Q: What chemical problem does this site on the response regulator VraR pose?

A: Nonpolar side chains lie among charged and polar ones, so a binder must cover greasy surface while accommodating groups that would otherwise face water. All structures and binding effects described here come from computational prediction, and none from experiment.

Q: The target sequence is: MSAEASLAAGARTRPELLEGLTEREVEVLARVAVGEANAEIGVSLHLSTATARTYVSRLLHKLGARDRSQLVILDYESGLVSPGGAEPS

The starting minibinder, 89 residues long, is: MSAAERAARRARRRLRILVEEDDPPSPALDRAVAHVERADPDEIFAAASPETEEARRAGARFQRGLLERFRESFPVSPEQLSYLLFGPQ

Predicted starting complex, target first:
């Protein structure tokens, strides 16, 4: 049972969901949310593809997510990426 | 290529990355990818930006089918599904 339902509806204002992530991890999460594959994340953040994959795996573990779709939902709920921000490539 | 075909290509690519970049595959999410792959580009476009009553109905049918497939894997709202499919627009 999630307690998230008690927060403001439609506001997506749960930044506490990102607590414990390093600045780099937050950057990687944002690239996942806008639809970048590991190679694209590497280009965007100046990482190798393998390093980007390792960051995504670490995010999955730290946040208890089973896949990228759940990471995107976490981004949605936390409000990390603003609507109308970056477009997917 | 038409606007609807471009929108469909973007949505299909986005979902593939979210689902297939991870290892191992998820059979339920593979069915969601297949649903988007088979969908009429006009219905995908209508789901992104419903402009008429006909578009609203077509988009709703497409989204309902996709929602059912995602919910086999994890709870997701219609708003979260739209975000998964189209990004932070």
């Amino acid at each position: 049972m999630s307690a998230e339902a008690s927060l403001a509806a439609g506001a997506r204002t749960r930044p506490e969901l990102l607590e414990g992530l390093t600045e780099r991890e937050v950057e990687v999460l944002a690239r996942v949310a806008v639809g970048e594959a590991n190679a694209e994340i590497g280009v965007s953040l100046h990482l190798s593809t393998a390093t980007a994959r390792t960051y995504v795996s670490r995010l999955l573990h730290k946040l208890g997510a089973r896949d990228r779709s759940q990471l995107v939902i976490l981004d949605y709920e936390s409000g990390l990426v603003s609507p109308g921000g970056a477009e997917p490539s | 290529m038409s606007a609807a075909e471009r929108a469909a290509r973007r949505a299909r690519r986005r979902l593939r990355i979210l689902v297939e970049e991870d290892d191992p595959p998820s059979p339920a999410l593979d069915r969601a990818v297949a649903h988007v792959e088979r969908a009429d580009p006009d219905e995908i476009f209508a789901a992104a930006s419903p402009e008429t009553e006909e578009a609203r109905r077509a988009g709703a049918r497409f989204q309902r089918g996709l929602l059912e497939r995602f919910r086999e894997s994890f709870p997701v709202s219609p708003e979260q599904l739209s975000y998964l499919l189209f990004g932070p627009q």

What does the double replacement Val33Ala/Arg69Leu do to this binder?

A: Neither Val33 in helix 2 nor Arg69 in helix 4 touches the target steadily. The variant is expected to be a stronger binder and becomes the working design. The new residues make no steady contact either, but binder Leu18 and Leu29 now meet target Ser69. Leu18 leaves target Val72, and binder Asp22 loses its salt bridge to target Arg68 and approaches target Asp67. The helices may settle differently, though neither replacement can be credited alone.

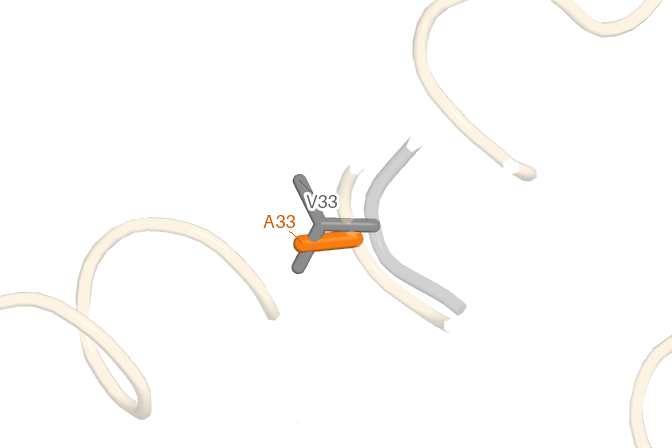
Val33Ala, with no target residue near enough to draw; close-ups show old side chains in gray, new ones in orange and target residues in blue. The close-ups each come from a single predicted structure, whose polar contacts are dashed; the description keeps to bonds found in a majority of the models.

Q: What about Glu79Asp in helix 5?

A: Glu79 only grazes target Tyr76. Computed binding holds level, so Glu79 stays. Aspartate rests against that tyrosine, apparently adding little.

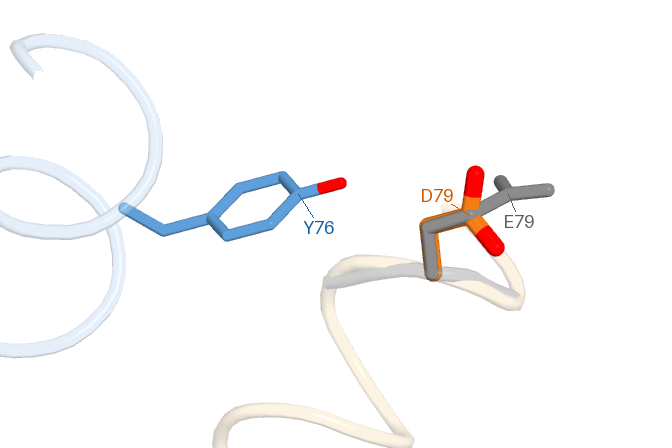
Glu79Asp beside target Tyr76.

Q: And Asp22Ser, in the loop after helix 1?

A: Asp22 lies against the like-charged target Asp67 and hydrogen-bonds to the backbone of target Arg68. Predicted binding is about the same, and the variant is set aside. Serine just brushes Asp67, so relief from repulsion may offset the lost contacts.

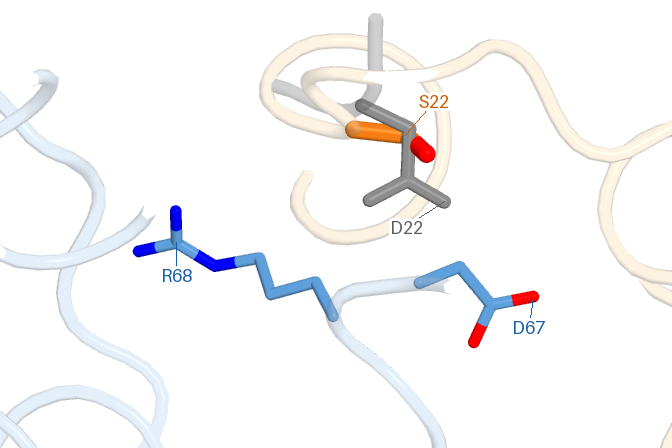
Asp22Ser with target Asp67 and Arg68.

Q: How does Asp22Leu compare?

A: It removes the same aspartate from beside target Asp67 and Arg68. This replacement is expected to hurt, so Asp22 remains. Leucine touches Asp67 but lacks the hydrogen bond, and a greasy group probably suits that charged neighbor less than serine does.

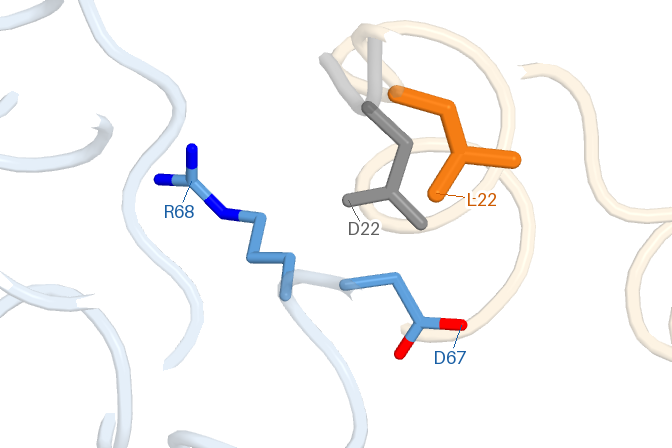
Asp22Leu with target Asp67 and Arg68.

Q: What happens with Tyr83Glu in helix 5?

A: Tyr83 sits against target Val72 and Tyr76 and hydrogen-bonds to target Asp75. Computed binding goes down sharply, and the tyrosine stays. Glutamate keeps only the Tyr76 contact, while binder Pro88 loses target Val34. The likely cost is giving up a broad ring and placing negative charge near Asp75.

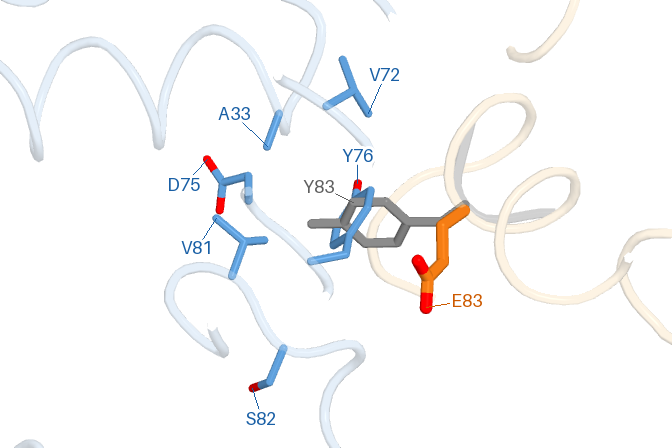
Tyr83Glu among target Ala33, Val72, Asp75, Tyr76, Val81 and Ser82.

Q: What about Ile17Pro/Glu21Ala in helix 1?

A: Both original residues touch target Ala37. Glu21 also meets target Asn38 and Arg68, hydrogen-bonding to Asn38. The variant is expected to be a far weaker binder and is dropped. Pro17 meets target Gly35, and Ala21 retains only Arg68. Salt bridges rearrange: binder Arg13 loses target Glu40, while binder Asp22 and Asp23 gain target Arg53 and Arg68, respectively. Proline may distort the helix, and alanine cannot supply the side-chain hydrogen bond, but their effects are not separated.

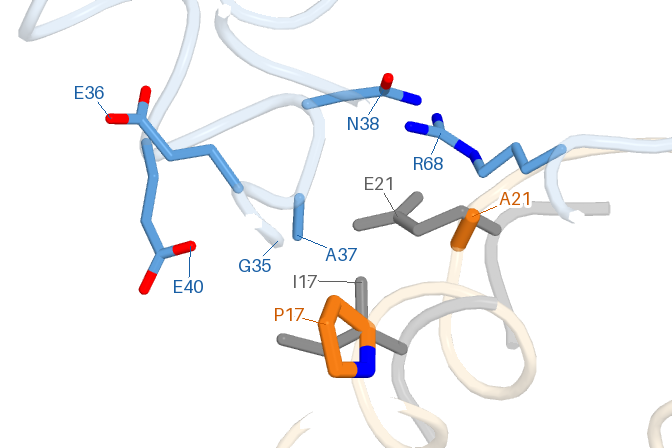
Ile17Pro/Glu21Ala with target Gly35, Glu36, Ala37, Asn38, Glu40 and Arg68.

Q: And Glu21Trp alone?

A: Glu21 starts against target Ala37, Asn38 and Arg68. Computed binding goes down, so the working design is unchanged. Tryptophan keeps Arg68 and reaches target Arg53, Val56, Ser57 and Leu60, while binder Asp22 loses its bond to the Arg68 backbone. The new packing seemingly cannot repay the lost hydrogen bonds, including the one to Asn38.

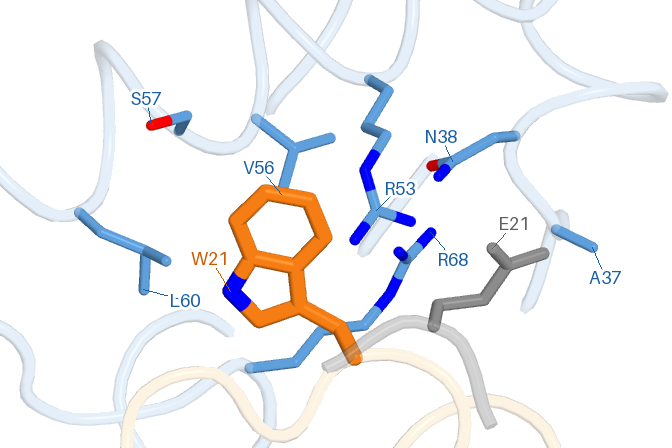
Glu21Trp with target Ala37, Asn38, Arg53, Val56, Ser57, Leu60 and Arg68.

Q: What does Leu84Phe do in helix 5?

A: Leu84 nestles against target Ser69, Val72 and Ile73. The replacement is expected to hurt badly and is not kept. Phenylalanine touches the same residues, while binder Phe74 gains contact with Ser69 and binder Leu29 loses it. The contacts alone do not explain so large a drop, but the ring may fit poorly.

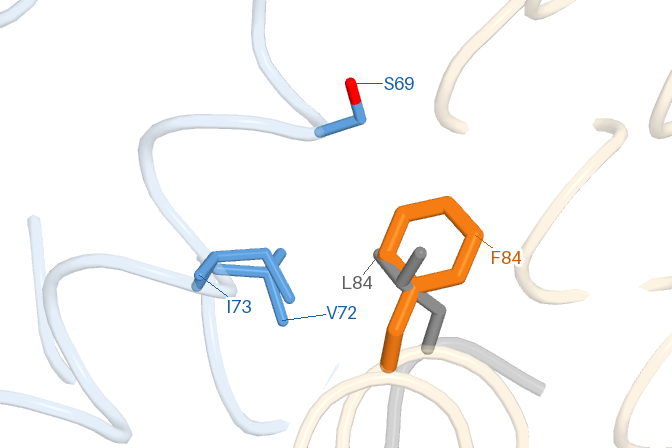
Leu84Phe against target Ser69, Val72 and Ile73.

Q: And a smaller side chain, Leu84Ala?

A: The leucine again starts on target Ser69, Val72 and Ile73. Computed binding falls steeply, so Leu84 stays. Alanine scarcely reaches Val72 and Ile73, probably leaving the space underfilled.

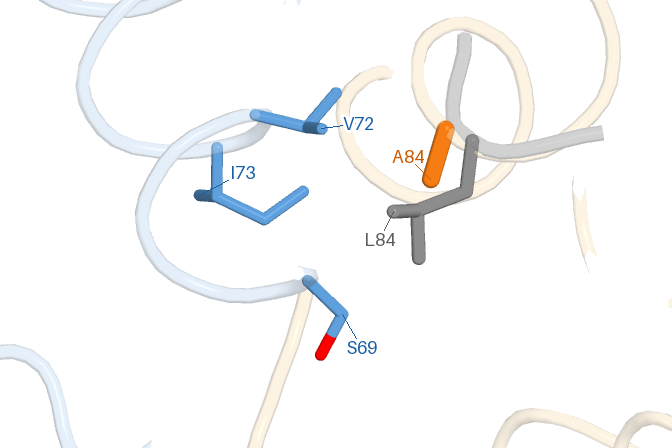
Leu84Ala with target Ser69, Val72 and Ile73.

Q: What about Leu18Asp/Leu84Val?

A: Leu18, in helix 1, touches target Arg68 and Ser69, beside the patch under Leu84. This variant is expected to be a much weaker binder and is discarded. It cannot be placed reliably on the target, so its contacts are unknown. Lost nonpolar packing at either position could be responsible.

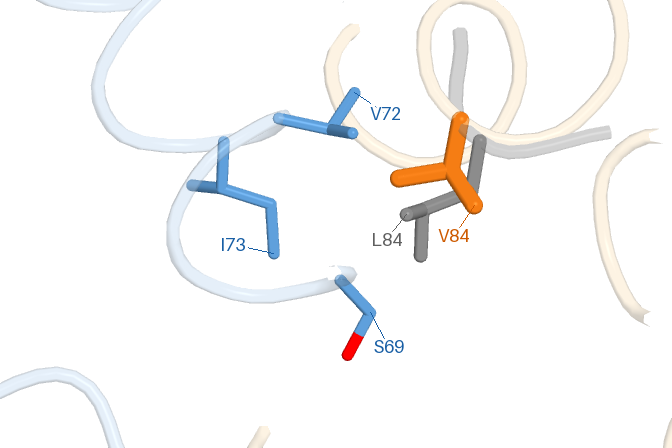
Leu84Val with target Ser69, Val72 and Ile73.

Q: How does Val76Leu fare, in the loop before helix 5?

A: Binder Val76 has no lasting contact with the target. Computed binding goes up, and this variant becomes the working design. Leu76 reaches target Ile73, which binder Leu84 no longer touches. The longer side chain plausibly covers this nonpolar residue better.

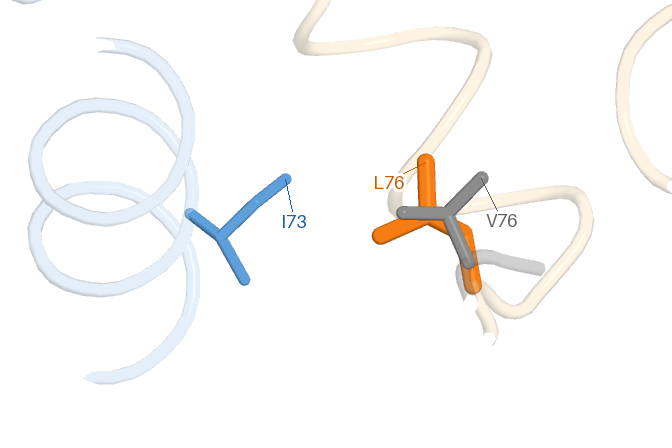
Val76Leu beside target Ile73.

Q: What follows from Ser26Asn/Leu76Met?

A: Both are loop positions, with Ser26 skimming target Asp67 and Leu76 resting on target Ile73. No clear change in binding is expected, and neither replacement is adopted. Asn26 hydrogen-bonds to Asp67, while Met76 has no steady contact, so a gain and a loss may cancel.

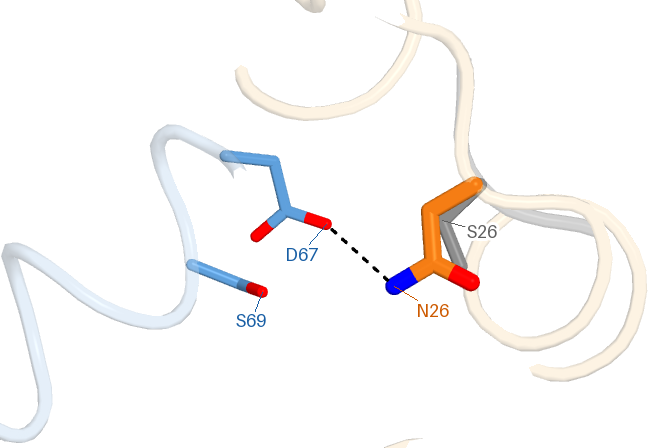
Ser26Asn near target Asp67 and Ser69.

Q: What does Glu21Trp do now that Leu76 is present?

A: Here Glu21 touches target Ala37, Asn38 and Arg68, hydrogen-bonding to both the side chain and backbone of Asn38. The replacement is expected to hurt greatly, so glutamate stays. Tryptophan keeps those neighbors without the bonds, and binder Tyr83 loses its packing against target Asp75. Again, bulk seems a poor substitute for polar pairing.

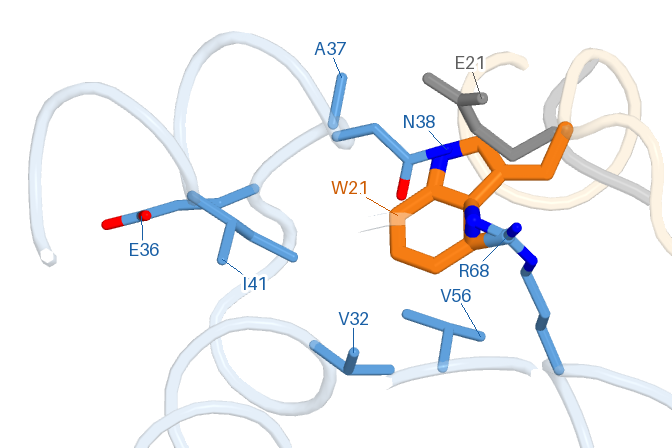
Glu21Trp with target Val32, Glu36, Ala37, Asn38, Ile41, Val56 and Arg68.

Q: And Arg13Val/Phe74Leu?

A: Arg13, in helix 1, forms a salt bridge with target Glu40 and hydrogen-bonds to the backbone of target Gly35. Phe74, in a loop, lies on target Gln70 and Ile73. Computed binding is essentially unchanged, and the working design stands. Val13 has no steady contact, and Leu74 keeps only Gln70. Packing of binder Leu18 on target Ser69 and binder Tyr83 on target Asp75 also goes. These contacts may be dispensable, unless the replacements compensate for each other.

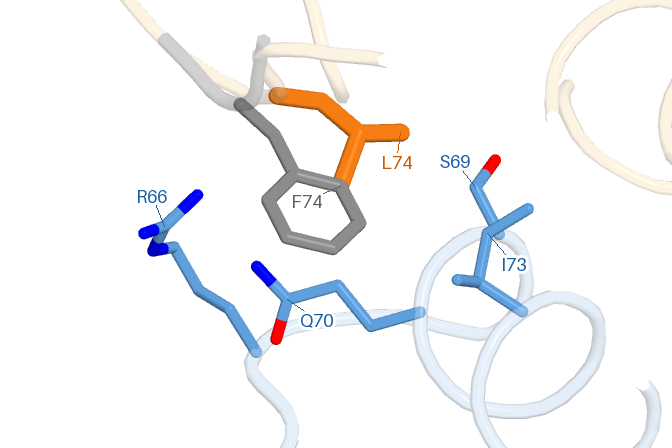
Phe74Leu with target Arg66, Ser69, Gln70 and Ile73.

Q: What about Arg13Met/Leu29Tyr?

A: Arg13 holds target Gly35 and Glu40, while Leu29, in helix 2, touches target Ser69. A far weaker binder is expected, so neither is carried forward. Met13 makes no steady contact, and Tyr29 both touches and hydrogen-bonds to Ser69. Binder Pro88 gains target Pro83, but binder Glu21 loses its bond to the target Asn38 backbone, and binder Tyr83 its packing on target Asp75. Since the preceding variant tolerates losing Arg13, crowding by tyrosine is a plausible cause, though it is not isolated.

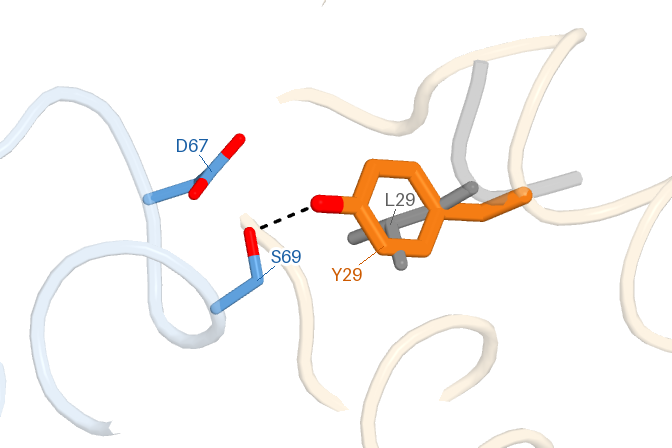
Leu29Tyr near target Asp67 and Ser69.

Q: How does Glu21Asn turn out?

A: Glu21 lies against target Ala37 and Arg68 and is hydrogen-bonded to target Asn38. Computed binding goes down a long way, and Glu21 is retained. Asparagine touches only Arg68, and binder Tyr83 again loses packing on target Asp75. Though polar, asparagine is uncharged and probably too short to reach Asn38.

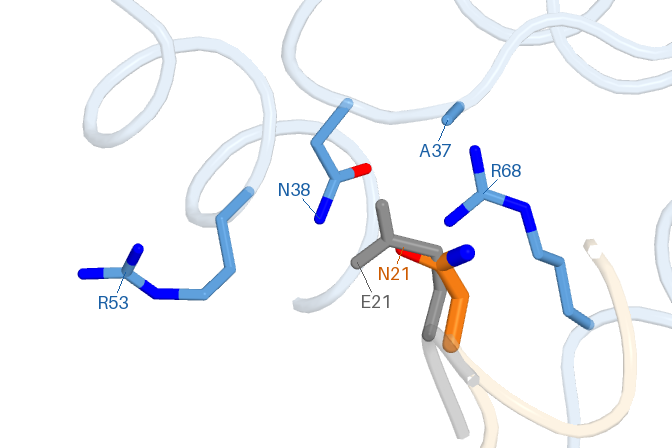
Glu21Asn with target Ala37, Asn38, Arg53 and Arg68.

Q: Which design comes out best overall?

A: The one carrying Val33Ala/Arg69Leu/Val76Leu. It is expected to be a much stronger binder than the start, and its interface is predicted with confidence.

Its sequence is: MSAAERAARRARRRLRILVEEDDPPSPALDRAAAHVERADPDEIFAAASPETEEARRAGARFQRGLLELFRESFPLSPEQLSYLLFGPQ

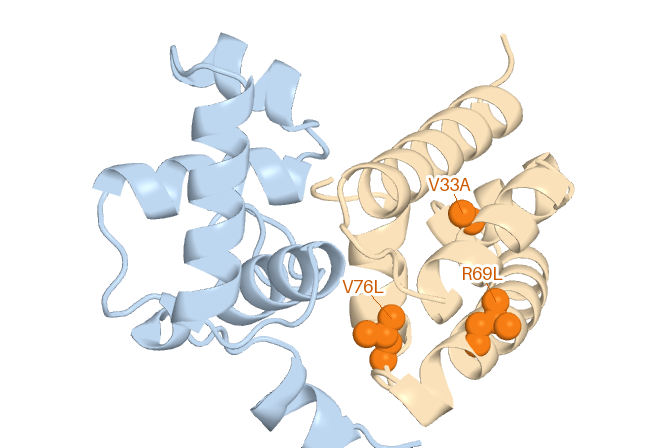
The whole final complex, with the target pale blue, the binder pale orange and side chains that differ from the start as orange spheres.

Q: So what does this target want from a binder?

A: The predictions favor glutamate at binder position 21, hydrogen-bonding to target Asn38, and tyrosine at 83, covering target Val72 and Tyr76 while bonding to Asp75. They favor leucine at 84 against target Ser69 and Val72, and at 76 reaching target Ile73. Binder Ala33 and Leu69 together are expected to help without steady target contact.

Binder positions 13, 74 and 79 appear more forgiving, and 22 accepts aspartate or serine. The predictions argue against leucine at 22, a shorter or bulky aromatic residue at 21, glutamate at 83, and enlarging or shrinking Leu84. Proline at 17, aspartate at 18 and tyrosine at 29 are also suspect, though each appears only alongside another replacement.